A tyrosine in a loop, beside leucine-rich helices, marks the site examined here on a cupin type-2 domain-containing protein from Pholiota conissans.

Target sequence: MAQRSESTLNTDSLPETIEVGNGLTMTFRSSPTLVVLHATGAPGAERFVVPPHWHPNHGEYHRVLKGRLAITRGGVTQVVTPDDGELYTPAGVVHSMEGFEGEELILEERTDPVDPDKETLFRNMFPDGKVEANPLKVMQMFYQHGDSYPALPGGVHFLEKALVYVLGGCLAPALGYRPKFKNLKSG

Starting minibinder: MRRFFSEDSQFKFFLKFLKDLFREVFGRTGSKDKEKFEKLFKELEENPSNPTDFWAAFLYFLEDLLEN

Predicted complex (target, then binder):
Amino acid sequence: MAQRSESTLNTDSLPETIEVGNGLTMTFRSSPTLVVLHATGAPGAERFVVPPHWHPNHGEYHRVLKGRLAITRGGVTQVVTPDDGELYTPAGVVHSMEGFEGEELILEERTDPVDPDKETLFRNMFPDGKVEANPLKVMQMFYQHGDSYPALPGGVHFLEKALVYVLGGCLAPALGYRPKFKNLKSG
Amino acid sequence: MRRFFSEDSQFKFFLKFLKDLFREVFGRTGSKDKEKFEKLFKELEENPSNPTDFWAAFLYFLEDLLEN
């Protein structure tokens, strides 16, 4: 039933804010380029969770504007608040993030260097206001992005890349899966 | 402490990922190996402390896929 067609990303024709879960939104900004995650913390709302992953060619800055966030970087967890300012996760470092049940969170994320395809990755990942549940589609989105990889038990970056390339780059398109949005500038 | 992504939570997340992957692939292809892999995943759930079994199951799945 769902239409799976690619379209060229044009931020002027797309909403600035998307739902990414119950009580969770992302707002895309362009001066400077960043994403604002808002978790309402309302009764029944989801807390913000990002599983372990890594990016070989960009680092990420995070700033909590309201509430608190548990960020795990290289196996070390820190609970951050607005008083902590901006935190940096270098390229290649495995990281994950978790908000807290029932607590409002406002979090800014920006990449270093600026990653023009990060917005496309996020828009593809949350097609109906919640995270994509199909693991082949997720691997395809990682492959399309080209700079995001899951961290897996045993922690071998080569195998994590191979997983994305084989499943996302080969198997998913062979089974007919296509991302809804294309990267703005390929290469 | 255990509320955050620890080694234990990472293993549980990836076991769920592998199970969902197999179900998607077997649902699309109709593979006759479905019962074998469901038994494997049940065993992994009962003994979750061994990430080597996750990688073995993944490599076995890739080998099976490439032969078909």

All structures and outcomes here are computed, with none measured. Each design changes the parent, meaning the best binder so far.

Problem: Is R28K expected to bind better or worse than the parent?

Solution: Better; predicted binding improves, and the change is kept. With Arg28 in its first helix, the binder has no reliable placement. Lys28 rests against target Leu175 and Tyr177, perhaps because its slimmer chain fits these nonpolar surfaces more easily.

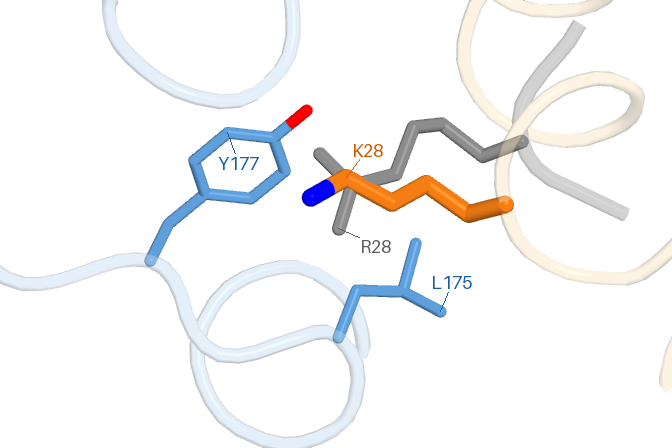
R28K beside Leu175 and Tyr177, with the old side chain gray, the new one orange and target residues blue. These views use one predicted model apiece and draw its polar contacts as dashes; the description keeps to bonds found in a majority of the models.

Problem: Do R2K and D20K compromise binding?

Solution: Yes, predicted binding is badly compromised, and the parent stays. Binder Arg2, in the opening loop, has no lasting contact, while helical Asp20 touches target Pro135. The design cannot be placed reliably. Charge reversal at position 20 may be responsible, but neither change is tested alone.

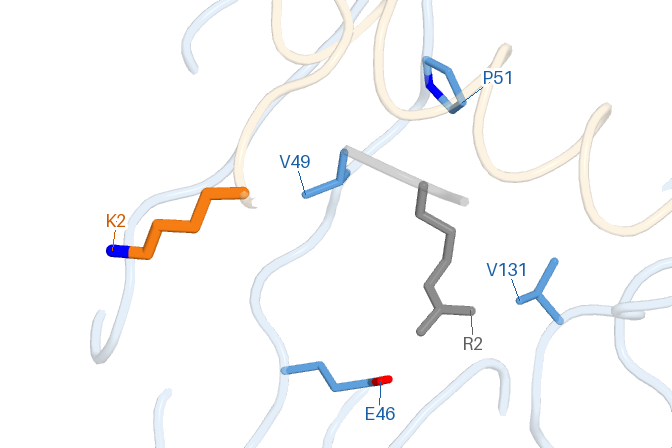
R2K overlaid on the parent's pose, near target Glu46, Val49, Pro51 and Val131.

Problem: Following Q10K and L62H, how does the binder compare?

Solution: It is predicted to bind far worse, so both are dropped. Gln10, in the binder's first helix, meets target Pro153, and Leu62, in the third, meets target Val166. More polar replacements may suit these nonpolar partners poorly, and no dependable pose remains.

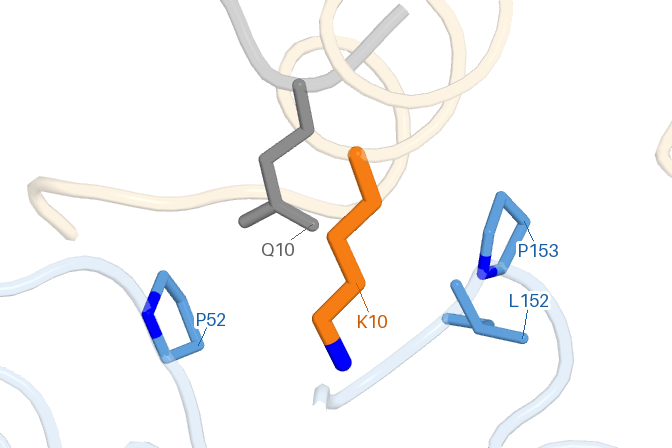
Q10K near target Pro52, Leu152 and Pro153.

Problem: True or false: would F5K and E24T cost some binding?

Solution: True; much predicted binding is lost, and the parent stands. The binder's loop residue Phe5 lies against target Ser96 and Glu98, while helical Glu24 hydrogen-bonds to target Asn134 and Tyr177. Losing the ring or shortening the polar side chain could explain the now uncertain placement.

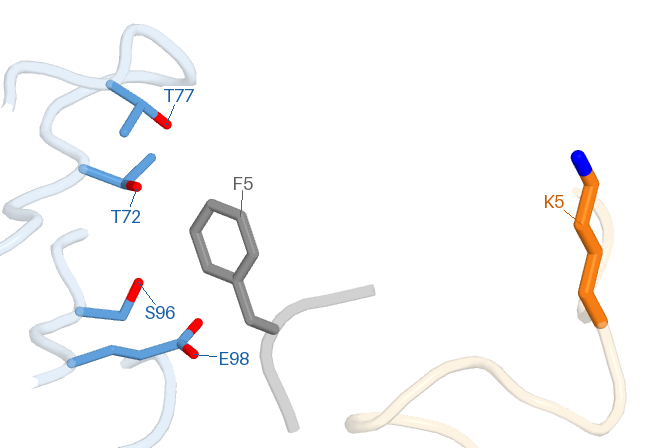
F5K overlaid on the parent's pose, near target Thr72, Thr77, Ser96 and Glu98.

Problem: What does W55T do to binding?

Solution: It greatly impairs predicted binding and is discarded. From the binder's third helix, Trp55 covers target Leu152, Gly154, Gly155, Leu159 and Leu163, and hydrogen-bonds to the backbone of Pro153. Threonine is probably too small to span this patch, and the model finds no convincing pose.

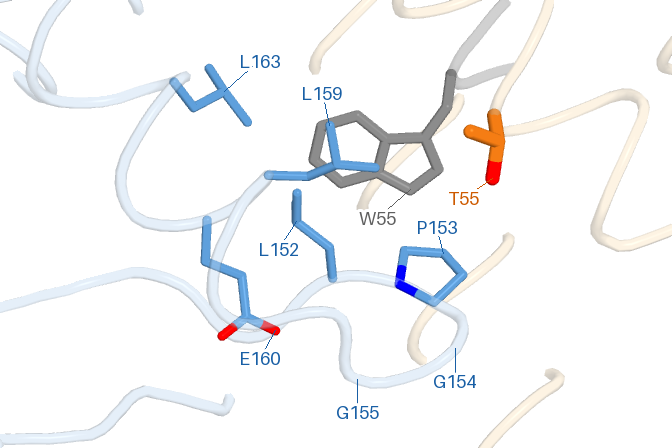
W55T beside target Leu152, Pro153, Gly154, Gly155, Leu159 and Leu163.

Problem: Would R2Y, E24Q and K28F help or hurt the interaction?

Solution: Hurt, severely, in the prediction; none is kept. Binder Arg2 has no regular partner, but Glu24 and Lys28 both engage target Tyr177. Altering the two together may be what leaves the placement unresolved.

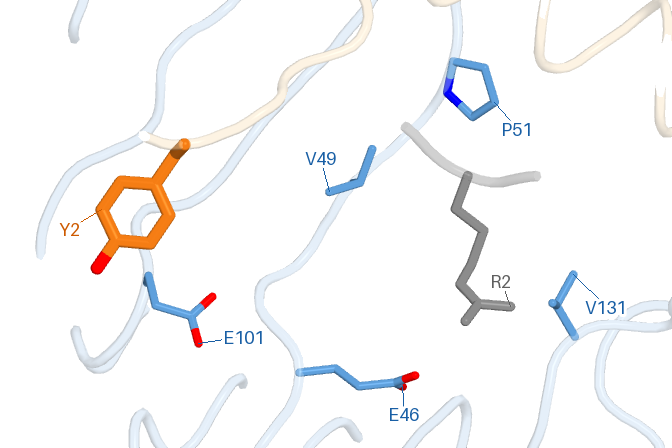
R2Y overlaid on the parent's pose, near target Glu46, Val49, Pro51 and Val131.

Problem: With F4Y, L21I and E24Q, is binding better or worse?

Solution: Worse; predicted binding drops, and the parent remains. Binder Phe4 has no stable contact, whereas helical Leu21 nestles against target Leu136 and Leu167. The pose becomes doubtful, possibly because isoleucine branches differently or glutamine accepts Glu24's hydrogen bonds less well.

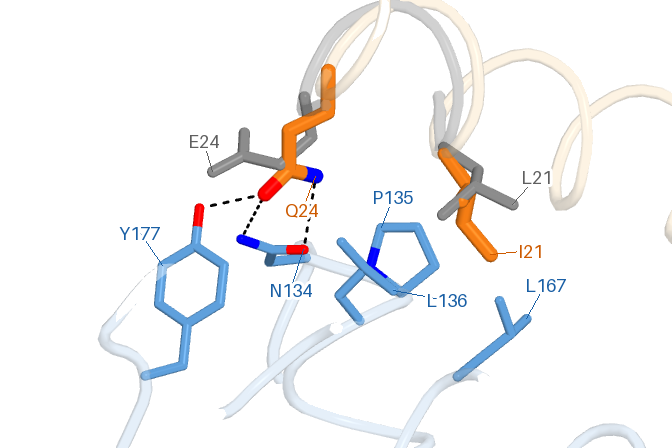
E24Q and L21I near target Asn134, Leu136, Leu167 and Tyr177.

Problem: Do E24F, P51S and W55I compromise binding?

Solution: Yes, predicted binding suffers, so all are dropped. Binder Pro51, in the third helix, sits on target Pro153 and Gly154. Meanwhile, Phe24 and Ile55 cannot make their predecessors' side-chain hydrogen bonds. Any of these changes could account for the unreliable pose.

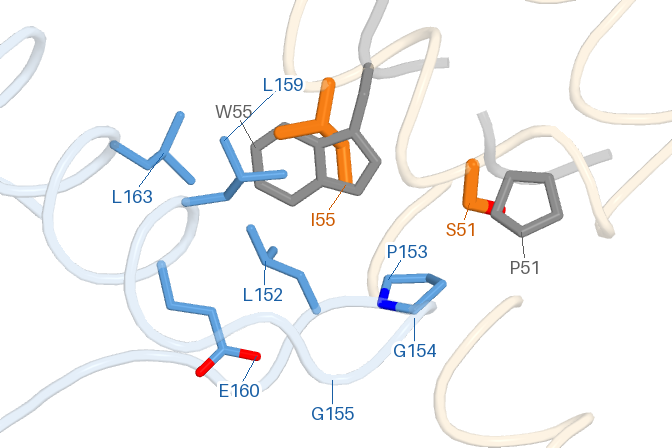
W55I and P51S near target Leu152, Pro153, Gly154 and Leu159.

Problem: Following M1A, how does the binder compare?

Solution: It is expected to bind worse, and the parent stays. Met1, at the binder's tip, has no persistent contact, so the contacts do not explain why Ala1 unsettles the placement.

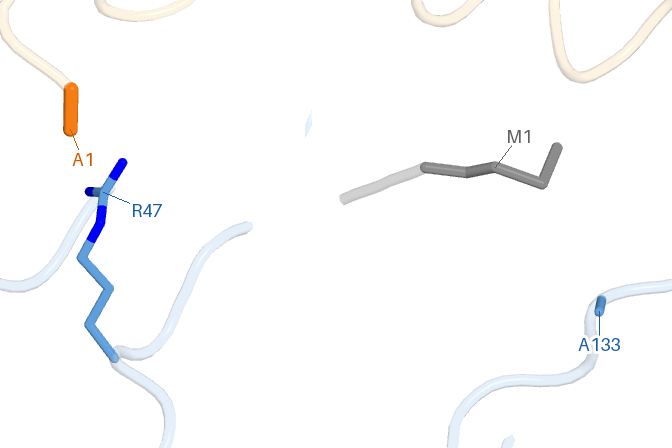
M1A overlaid on the parent's pose, near target Arg47 and Ala133.

Problem: True or false: would Q10F and F17W cost some binding?

Solution: True; predicted binding falls, and neither is kept. In the binder's first helix, Gln10 touches target Pro153, and Phe17 fits among target Pro135, Met139, Leu163 and Leu167. The design has no secure pose. Tryptophan may crowd that pocket, though Phe10 could also contribute.

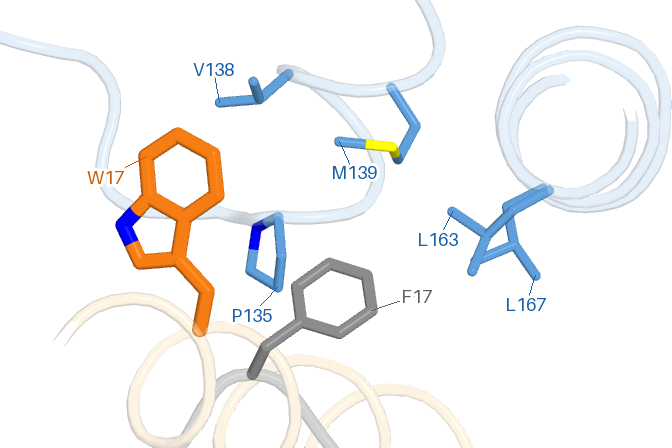
F17W among target Pro135, Val138, Met139, Leu163 and Leu167.

Problem: What does F13D do to binding?

Solution: It sharply impairs predicted binding and is discarded. Phe13, in the binder's first helix, leans on target Leu152. Aspartate puts a short, charged group against this oily partner, a likely reason that no trustworthy pose emerges.

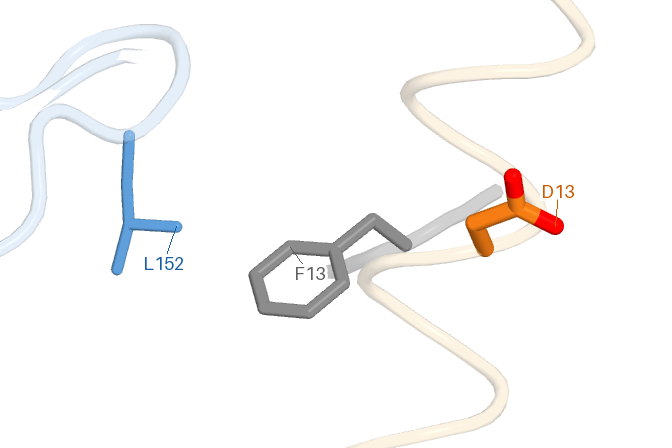
F13D overlaid on the parent's pose, beside target Leu152.

Problem: Would R3L and L59F help or hurt the interaction?

Solution: Help, by prediction, and this design becomes the parent. In the binder's loop, Arg3 only grazes target Arg47, whereas Leu3 settles against target Glu98. In the third helix, Phe59 reaches target Leu159, where Leu59 had no regular partner, and Trp55 gains target Glu160. Less charge repulsion and more packing may both contribute.

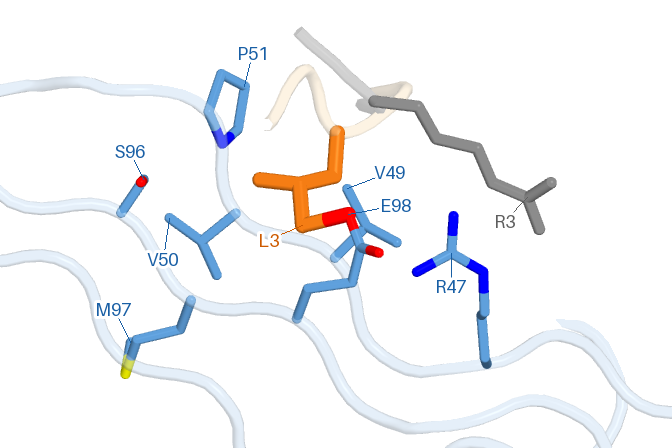
R3L near target Arg47, Val49, Ser96 and Glu98.

Problem: With L21F and K28Q, is binding better or worse?

Solution: Far worse; predicted binding plunges, and both are dropped. Binder Phe21 may be too bulky for Leu21's place against target Leu136 and Leu167, or Gln28 may cover target Leu175 and Tyr177 less well than lysine. The placement becomes uncertain.

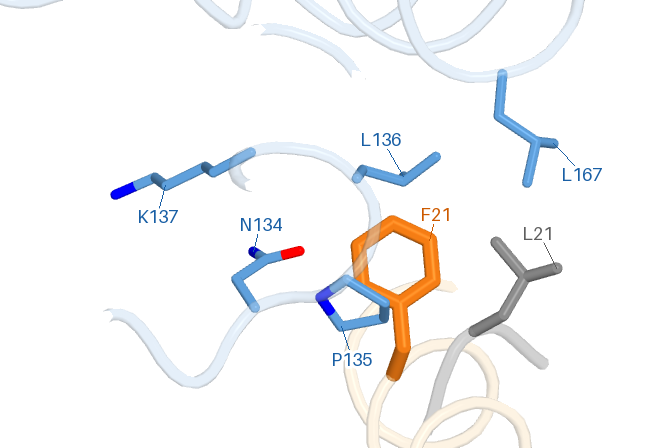
L21F overlaid on the parent's pose, near target Pro135, Leu136 and Leu167.

Problem: Does S9R compromise binding?

Solution: Yes, heavily, in the prediction, so the parent stands. Ser9, in the binder's first helix, has no lasting contact, yet Arg9 leaves no reliable pose. Repulsion from nearby target Arg47 is conceivable, but the contacts do not settle it.

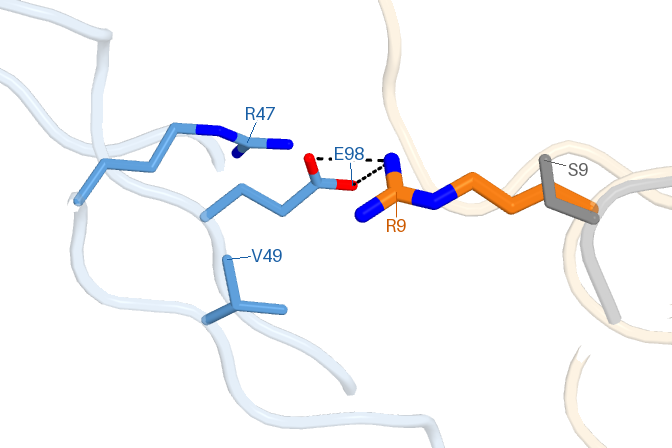
S9R near target Arg47, Val49 and Glu98.

Problem: Following R2E, T52A and F58L, how does the binder compare?

Solution: It is predicted to bind better, and all three carry forward. Binder positions 2 and 52 have no stable contacts before or after. In the third helix, Leu58 keeps Phe58's contact with target Leu163 but loses Leu167. Binder Glu24, Trp55 and Phe59 also lose target Leu136, Leu163 and Leu159, respectively. These losses leave the gain unexplained.

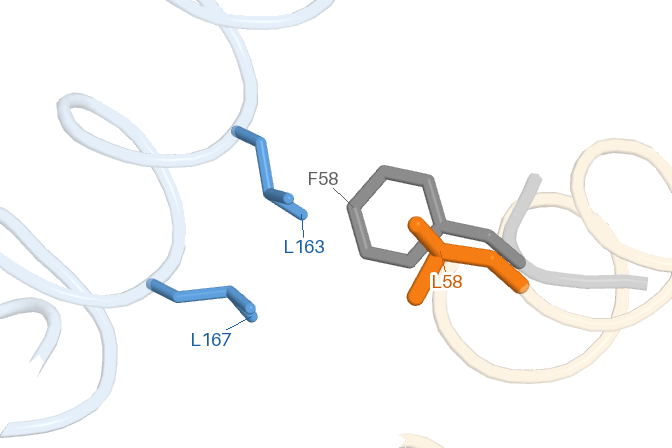
F58L beside target Leu163 and Leu167.

Problem: True or false: would E38A cost some binding?

Solution: True; predicted binding declines, and Glu38 stays. In the binder's second helix, neither glutamate nor alanine consistently touches the target, so the contacts offer no explanation.

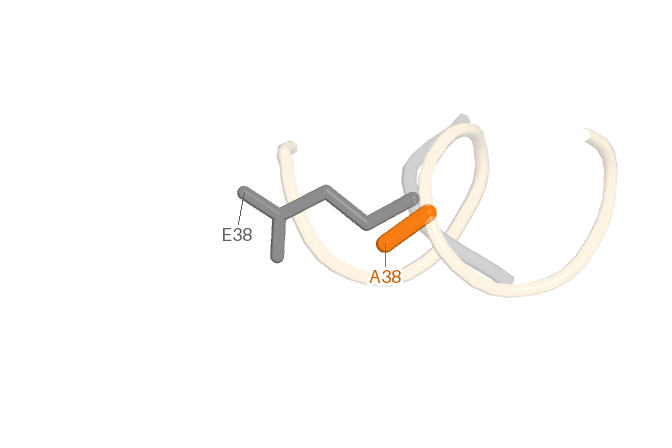
E38A, with no target residue close enough to draw.

Problem: What do F11N and D20N do to binding?

Solution: They enhance predicted binding and are kept. In the binder's first helix, Phe11 lies against target Pro153, which Asn11 only brushes, while Asn20 retains Asp20's contact with target Pro135. A neutral side chain may suit that proline better, but neither change can be credited alone.

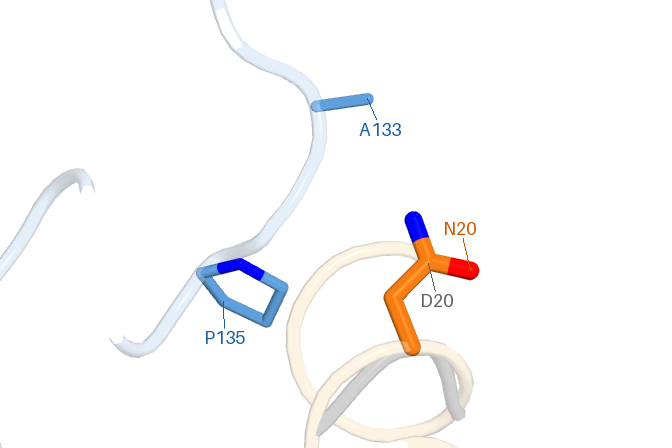
D20N near target Ala133 and Pro135.

The best design overall combines R2E, R3L, F11N, D20N, R28K, T52A, F58L and L59F. It has a confidently modelled interface and is predicted to bind far better than the start.

Final sequence: MELFFSEDSQNKFFLKFLKNLFREVFGKTGSKDKEKFEKLFKELEENPSNPADFWAALFYFLEDLLEN

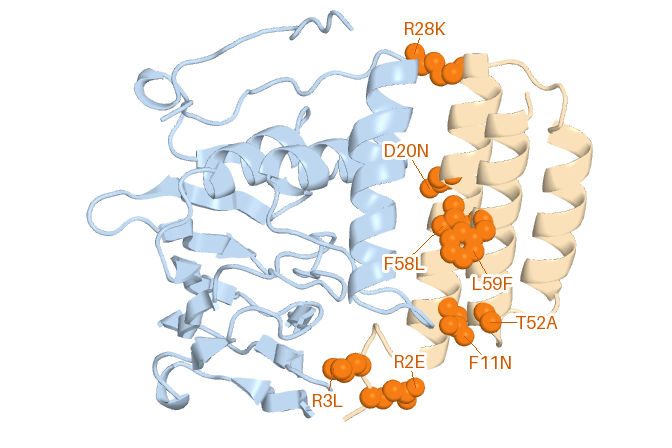
The final complex, with the target pale blue, the binder pale orange and changed side chains as orange spheres.

For this target, the predictions favor broad nonpolar coverage. Binder Trp55 supplies a large ring and a hydrogen bond at the target's Leu152 to Gly155 loop, where binder Phe13, Phe14 and Pro51 also pack. Binder Phe17, Leu21, Leu58, Phe59, Leu62 and Leu65 cover the target's oily helices. In the binder's opening loop, Met1, Leu3, Phe4 and Phe5 add packing, and both phenylalanines hydrogen-bond through their backbones to target Glu98.

Around target Tyr177, the predictions favor binder Lys28 for packing and Glu24 for hydrogen bonds to that tyrosine and Asn134. They argue against shrinking binder Trp55, putting aspartate at 13 or arginine at 9, and trimming Met1 or Glu38 to alanine. Larger side chains at binder positions 17 and 21 also look risky, although they appear only alongside other changes.